The target is the ribosome assembly RNA-binding protein YhbY from Bacillota.

Target sequence: MLTGKQKSFLRSLANTMEPIIQVGKGGVTETVASAVDQALIARELVKISVLNNCLEPVDAVAQDLVKATDSELVQQLGKKILLYRHNPDNPVINFSSGQ

Starting nanobody, numbered sequentially along the chain: QVQLVESGGGLVQAGGSLRLSCAASGRSIDDLVAGWYRQAPGKQRELVAAISPDGMTKYGDFVKGRFTISRGNAKNTVYLQMNSLSVEDTAVYYCAAWELPPEDDEYYDPSSKIYWGQGTQVTVSS

The predicted pose of the binder on its target:
Amino acid sequence: MLTGKQKSFLRSLANTMEPIIQVGKGGVTETVASAVDQALIARELVKISVLNNCLEPVDAVAQDLVKATDSELVQQLGKKILLYRHNPDNPVINFSSGQ
Amino acid sequence: QVQLVESGGGLVQAGGSLRLSCAASGRSIDDLVAGWYRQAPGKQRELVAAISPDGMTKYGDFVKGRFTISRGNAKNTVYLQMNSLSVEDTAVYYCAAWELPPEDDEYYDPSSKIYWGQGTQVTVSS
């Protein structure tokens, strides 16, 4: 579970990130959930864009993705969703003191 | 206003090492997130590494443990130690710094300003 400082750091990183996954009119399909899962494995921190043709509320999309990928919601701003999931096999984000 | 000046770039053979330095002036960056981005010709700028005031770090997935970001003992400095360099690491490397958002603002607007250095060329040859 992320602390407030950890979430703040992750949100600061997201400032220049591009969404790499879009959610369209099909909503959170099995294909979308699988793509997000794979992106979380590779990157730990993933930005998702909810397209205008998506009929679901962004809050519902975010909760569906969190549940489907066992991730944490870091930020929801407009139509953008930021998710985090630690990957102990290939970590790219370190919350402990750096050396 | 923050001015960031990079140094330490240059030509290195594959498998070699370089250490990039970034010196800040005008404002302390000790309370900012500091980091390194790189841009190769024809490619988008990408995050190499970032370090928070509290020492949290993020590395680009391509780093794979080869690079280490750190803050210098002297204030207002940030370093990037780059080991096991390959041709794919050839790029202009930019020092950057930006504000950390408030801890409990879940809907923080990410329009915060990023301060950029002028860049230093790293060229890895075989």

Every structure and outcome here comes from computation, and none from measurement.

## Variant 1

In the binder's CDR3, L100 rests against target S8 and F9, while E106 grazes target R11, V74 and Q75. Gain, loss or no change from L100S with E106P?

Result: A large predicted loss. No reliable binding geometry emerges. Serine may leave target F9 poorly covered, or proline may distort the loop.

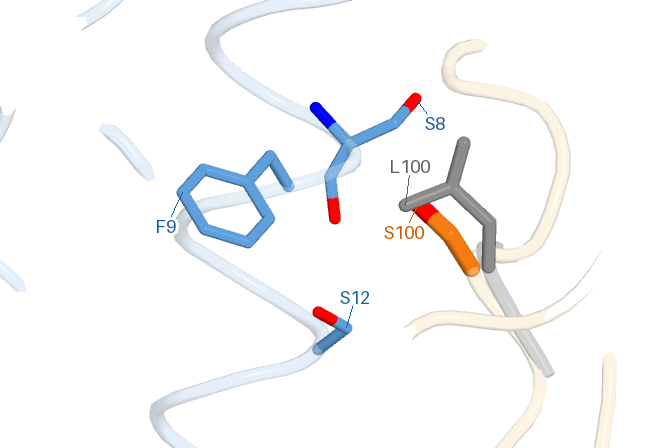
L100S overlaid on the parent's pose near target S8, F9 and S12, with the old side chain gray, the new one orange and target residues blue. In every panel, a dashed line is a polar contact in that particular model; the text counts only contacts that most of the models share.

## Variant 2

In CDR2, S52 touches target F9, and K58 lies along target F9, L13, V92 and I93, hydrogen bonding to R43's backbone. Does the S52R, K58E variant bind less well than the parent sequence?

Result: Yes, far less well in the prediction. The binder cannot be placed with confidence. Arginine may crowd F9, and glutamate may suit these nonpolar surroundings poorly.

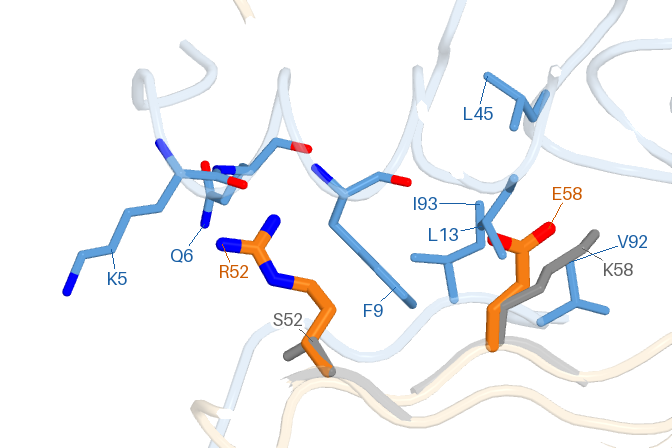
K58E and S52R overlaid on the parent's pose near target K5, F9 and L13.

## Variant 3

Binder M56 contacts target K5, Q6, F9 and F95, T57 pairs backbones with target N94, and P110 meets target N15 and L77. Is M56Y, T57H, P110N worth synthesizing for tighter binding?

Result: Probably not; predicted binding looks unchanged. Tyrosine keeps methionine's partners, histidine keeps the backbone bond, and N110 hydrogen bonds to target R11 and N15. The replacements seem to do comparable jobs.

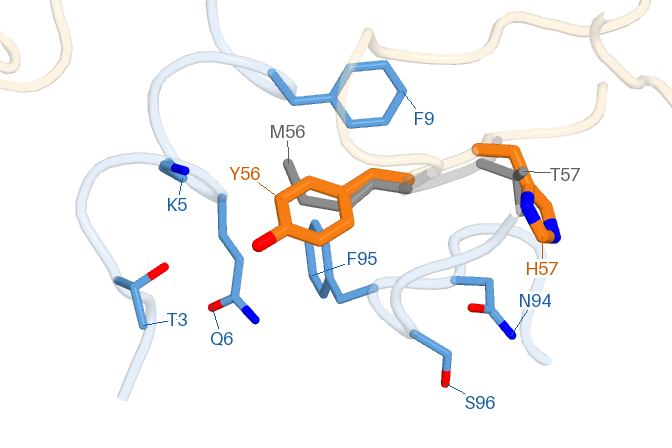
M56Y and T57H beside target F9, N94 and F95.

## Variant 4

In CDR3, Y107 leans on target Q76, and P110 on target N15 and L77. What is the expected outcome of Y107D with P110G?

Result: Probably much improved binding, and this becomes the parent sequence. D107 makes little contact, but the backbones of binder G110 and E106 now hydrogen bond to target N15 and Q75, respectively. Glycine's flexibility may let the loop settle better, though neither swap is tested alone.

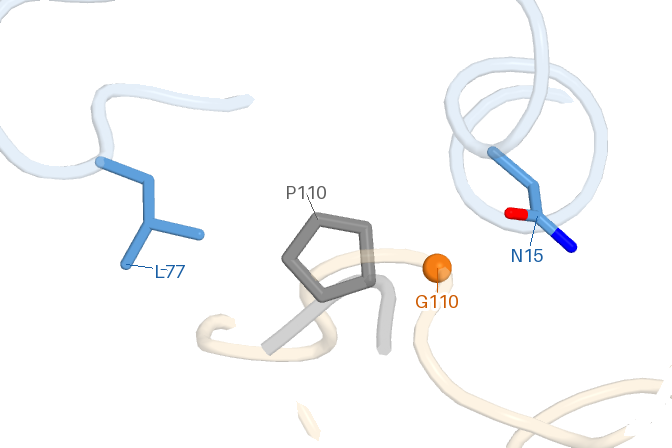
P110G beside target N15 and L77.

## Variant 5

Binder L100 covers target F9, D107 skims target Q75 and L77, and G110 bonds to target N15. Gain, loss or no change from L100A with the reversions D107Y and G110P?

Result: A predicted loss. Alanine falls short of F9, and binder E106 lets go of target R11 and Q75. Either could contribute. P110 keeps the N15 bond, so that bond does not require glycine.

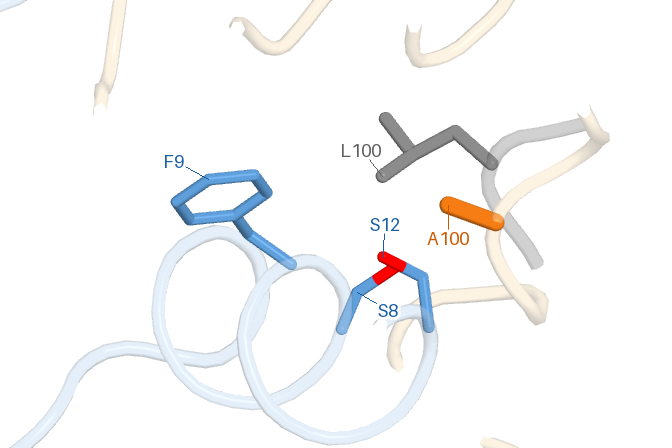
L100A beside target S8, F9 and S12.

## Variant 6

In CDR2, G55 brushes target S96 and S97, and T57 pairs backbones with target N94. Does G55Y, T57M bind less well than the parent sequence?

Result: No, it is predicted to bind about as well. Tyrosine reaches target G98, and methionine rests on N94 with the backbone bond intact. Contacts so near the target's chain end may be too mobile to help.

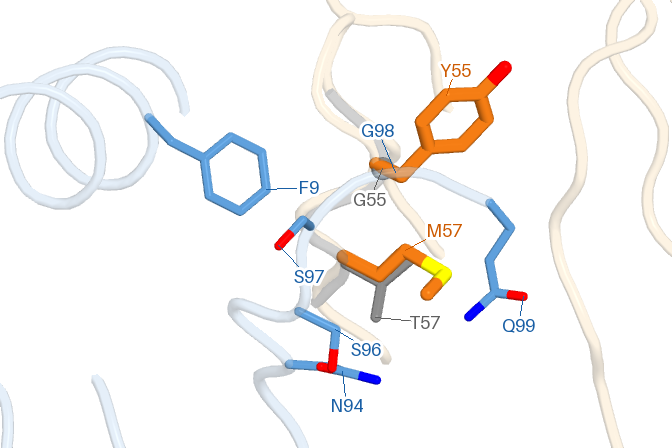
T57M and G55Y beside target N94, S96 and G98.

## Variant 7

Binder G55 sits near target S96 and S97, while K58 lies against target F9, L13, L45 and I93. Is G55Q, K58L worth making for tighter binding?

Result: Yes, binding is predicted to improve, and both swaps carry forward. L58 contacts F9, L13 and I93, while Q55 only grazes the target. Removing a charge from this hydrophobic patch plausibly helps, although the swaps are not separated.

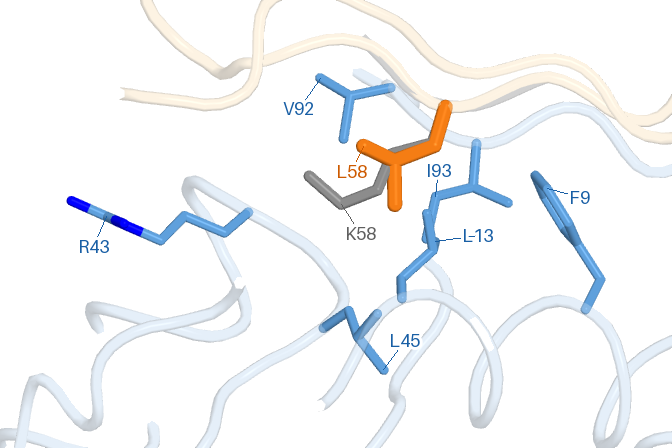
K58L among target F9, L13, L45 and I93.

## Variant 8

Binder L58 meets target F9, L13 and I93, while S28 in CDR1 and K113 in CDR3 make no lasting contact. What should we expect from S28T, L58A and K113P?

Result: Improved predicted binding, giving a new parent sequence. A58 retains only F9, and T28 and P113 stay off the target, so the contacts do not explain the gain. Proline might steady CDR3.

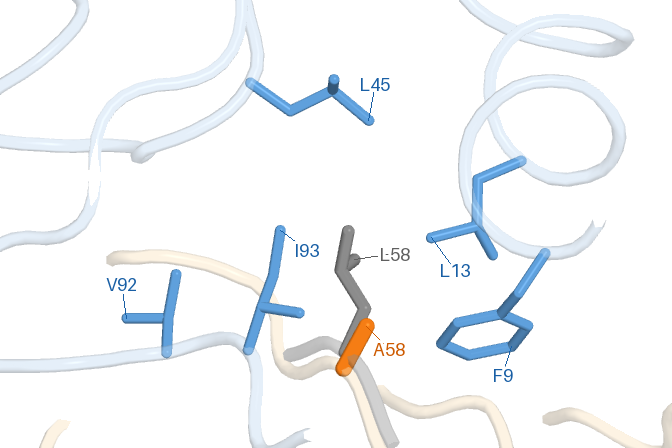
L58A beside target F9, L13 and I93.

## Variant 9

Binder Y59 pairs backbones with target V92, and L100 covers target S8 and F9. Gain, loss or no change from Y59S with L100Y?

Result: A predicted loss. S59 keeps the pairing, and Y100 touches F9 and bonds to target K5's backbone. However, binder V33 and A50 lose F9, suggesting that the larger ring may displace its neighbors.

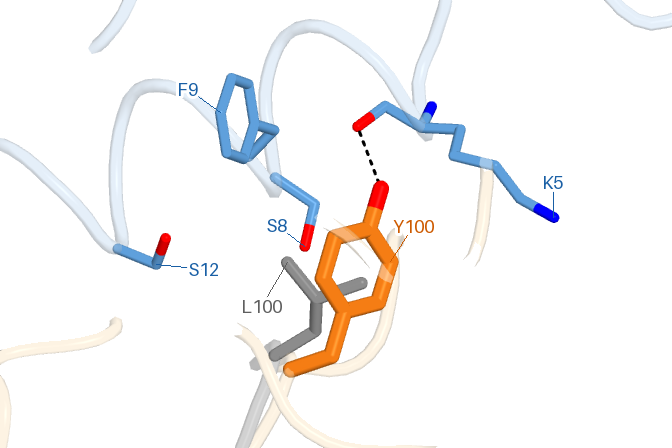
L100Y beside target K5, S8 and F9.

## Variant 10

Binder Q55 just reaches target N94, and D107 skims target Q75 and L77. Does Q55R, D107N bind less well than the parent sequence?

Result: No, modelled binding is about equal. R55 finds no steady partner, and N107 stays peripheral. Charge seems to matter little at these edge positions.

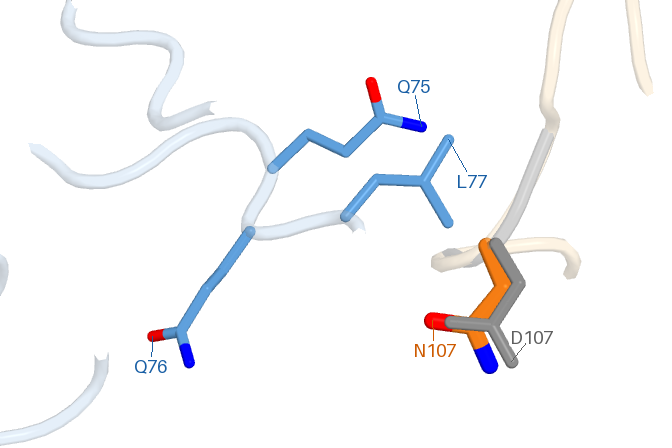
D107N near target Q75, Q76 and L77.

## Variant 11

Binder A58 touches target F9, while E106 lies against target R11 and bonds through its backbone to Q75. Is A58T, E106W worth synthesizing for tighter binding?

Result: No, it is predicted to bind far worse. Neither new residue holds a contact, and binder A50, W98 and Y108 also lose interactions. Such widespread losses suggest that the binder shifts, and either swap could be responsible.

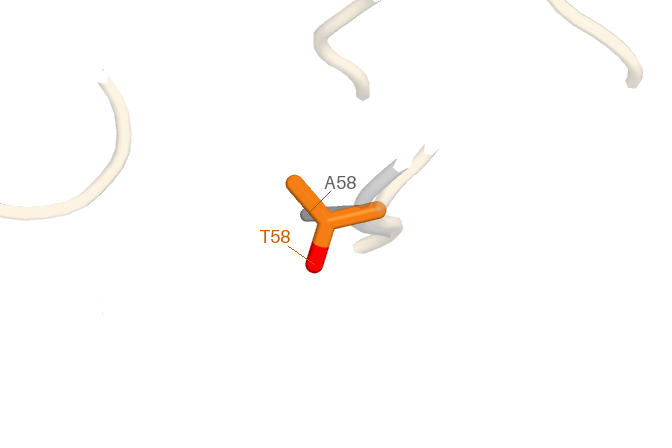
A58T with the parent binder overlaid on the new pose, where no target residue is close enough to draw.

## Variant 12

Binder Y59 shares a backbone hydrogen bond with target V92, and D107 brushes target Q75 and L77. What is the expected outcome of Y59F with D107A?

Result: Probably unchanged binding. F59 preserves the bond, and A107 has no lasting contact. Both the tyrosine hydroxyl and the aspartate charge appear dispensable.

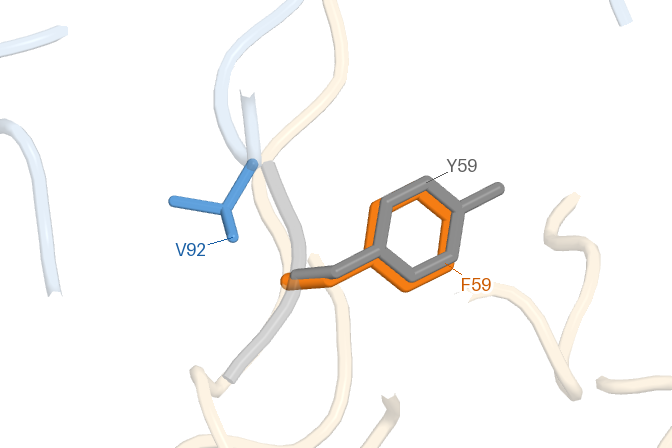
Y59F beside target V92.

## Variant 13

V33 in CDR1 and A58 in CDR2 both touch target F9. Gain, loss or no change from V33G with A58M?

Result: No predicted change. Both positions give up F9, but methionine extends to target L13, L45 and I93. The new hydrophobic contacts may offset the lost ones.

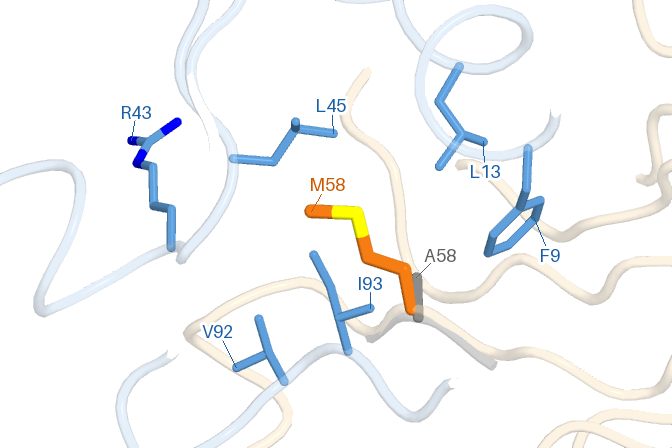
A58M among target F9, L13, L45 and I93.

## Variant 14

Binder L100 rests on target S8 and F9, and E106 engages target R11 and Q75. Does L100H, E106D bind less well than the parent sequence?

Result: Yes, predicted binding is weaker. H100 hydrogen bonds to S8 and D106 forms a salt bridge with R11, but binder positions 100 and 33 lose F9. The polar gains apparently fail to repay the lost hydrophobic contact.

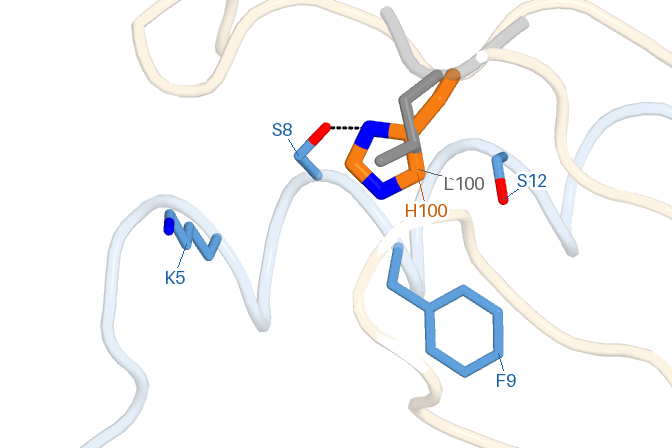
L100H beside target S8 and F9.

## Variant 15

Binder S52 touches target F9, W98 hydrogen bonds to target S12, and G110 grazes target N15. Would S52R, W98Q, G110A be worth making for tighter binding?

Result: No, it is expected to bind worse. Q98 bonds to S12 and N15, and A110 touches N15, but R52 approaches target K5 and binder L100 loses F9. Repulsion between the positive charges is one possible cause.

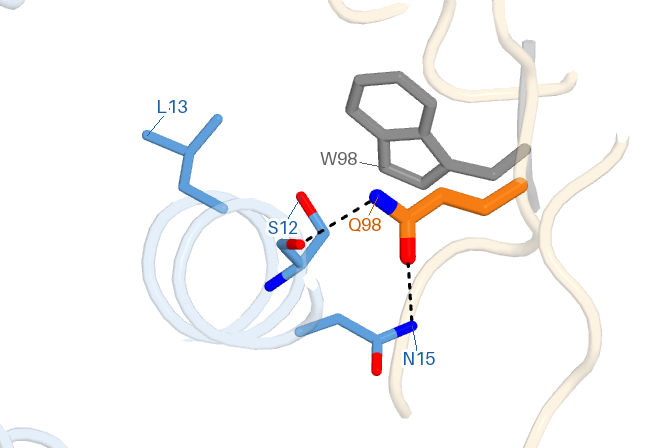
W98Q beside target S12, L13 and N15.

## Variant 16

Binder S52 meets target F9, Y108 engages target R11 and Q75, and S112 skims target N15. What should we expect from S52T, Y108T and S112I?

Result: Essentially unchanged predicted binding. T52 keeps F9, T108 loses R11 and the Q75 bond, and I112 reaches target S12. The gains and losses may cancel.

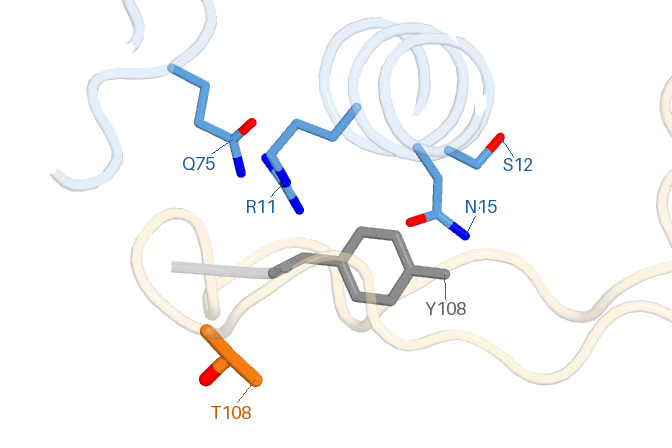
Y108T near target R11 and Q75.

## Variant 17

Binder V33 touches target F9, P101 sits against target S8 and S12, and D109 brushes target L77. Gain, loss or no change from V33W, P101S and D109F?

Result: A large predicted loss. W33 and S101 hydrogen bond to S12, and F109 meets target L77 and K80, yet binder A50 and L100 lose F9. Tryptophan may crowd them out, or removing proline may loosen CDR3.

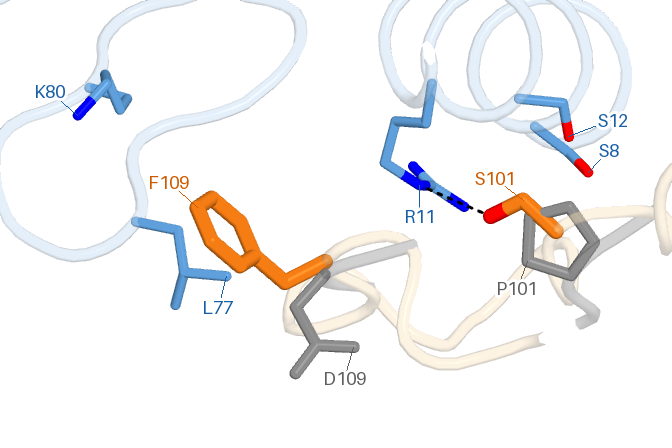
P101S and D109F beside target S8, S12, L77 and K80.

## Variant 18

Binder Q55 grazes target N94, A58 touches target F9, and L100 covers target S8 and F9. Does Q55D, A58K, L100V bind less well than the parent sequence?

Result: Yes, far less well by prediction, with no dependable geometry to inspect. Earlier parent sequences accommodate K58, so suspicion leans toward the shorter valine, the new aspartate or the combination.

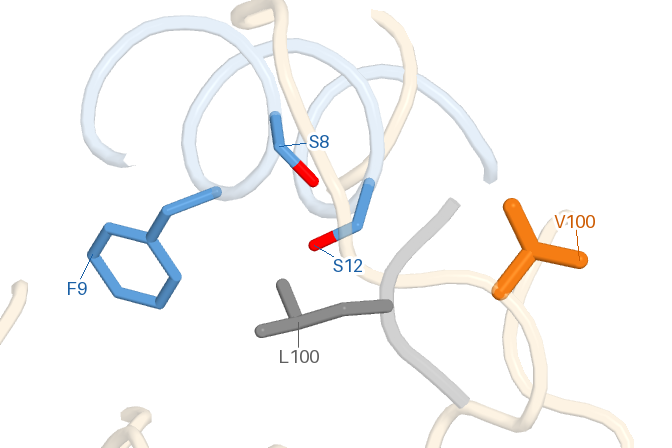
L100V overlaid on the parent's pose near target S8, F9 and S12.

## Variant 19

In CDR2, A50 touches target F9, and M56 nestles against target Q6, F9 and F95. Is A50E, M56V worth synthesizing for tighter binding?

Result: No, predicted binding is far worse, and the binder's placement becomes uncertain. Glutamate may bury a charge beside F9, while valine may lack methionine's reach.

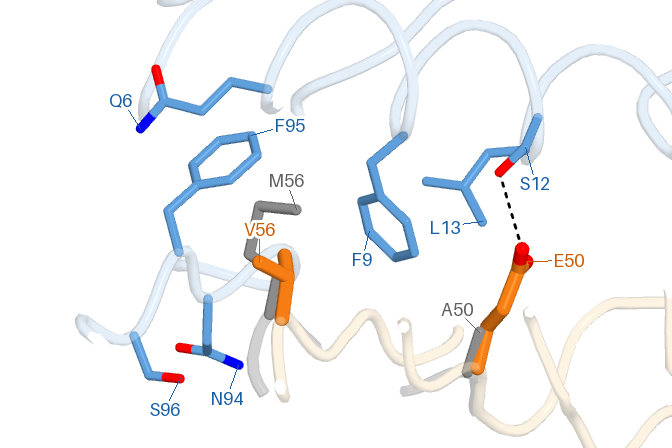
M56V and A50E with target Q6, F9 and F95.

## What the target favors

The best design is variant 8, predicted to bind far better than the start, with a confidently modelled interface. It carries S28T, G55Q, K58A, Y107D, P110G and K113P.

Final sequence: QVQLVESGGGLVQAGGSLRLSCAASGRTIDDLVAGWYRQAPGKQRELVAAISPDQMTAYGDFVKGRFTISRGNAKNTVYLQMNSLSVEDTAVYYCAAWELPPEDDEDYDGSSPIYWGQGTQVTVSS

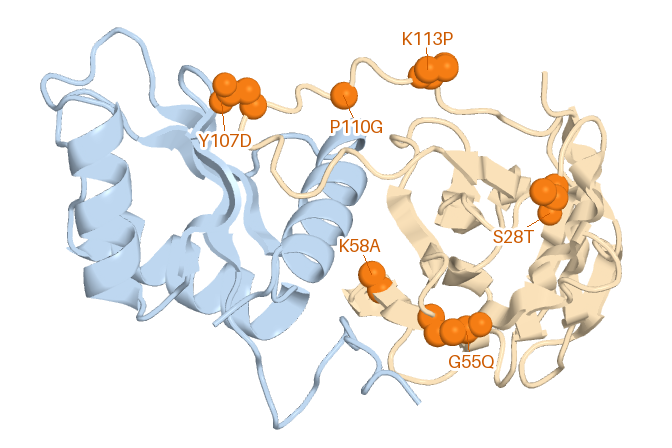
The final complex, with the target pale blue, the binder pale orange and side chains that differ from the start as orange spheres.

The predictions favor a snug, uncharged enclosure for F9 on the target's helix, built from binder V33, A50, S52, M56, A58 and L100. Leucine looks preferred at 100, since every variant replacing it loses, though always alongside other swaps. Position 58 accepts nonpolar alanine, leucine or methionine, 56 accepts methionine or tyrosine, and 52 accepts a small serine or threonine.

Around this core, binder D54 forms a salt bridge with target K5, and binder Y37, W98 and P101 hydrogen bond to target T16, S12 and S8, respectively. Binder positions 57 and 59 bond through their backbones and tolerate some change, while peripheral 55 and 107 accept varied side chains. The favored CDR3 has glycine at 110, with E106 and Y108 against target R11 and Q75.

The predictions argue against charge at binder positions 50, 52 and 58, tryptophan at 33 or 106, and adding polar contacts at the cost of covering target F9.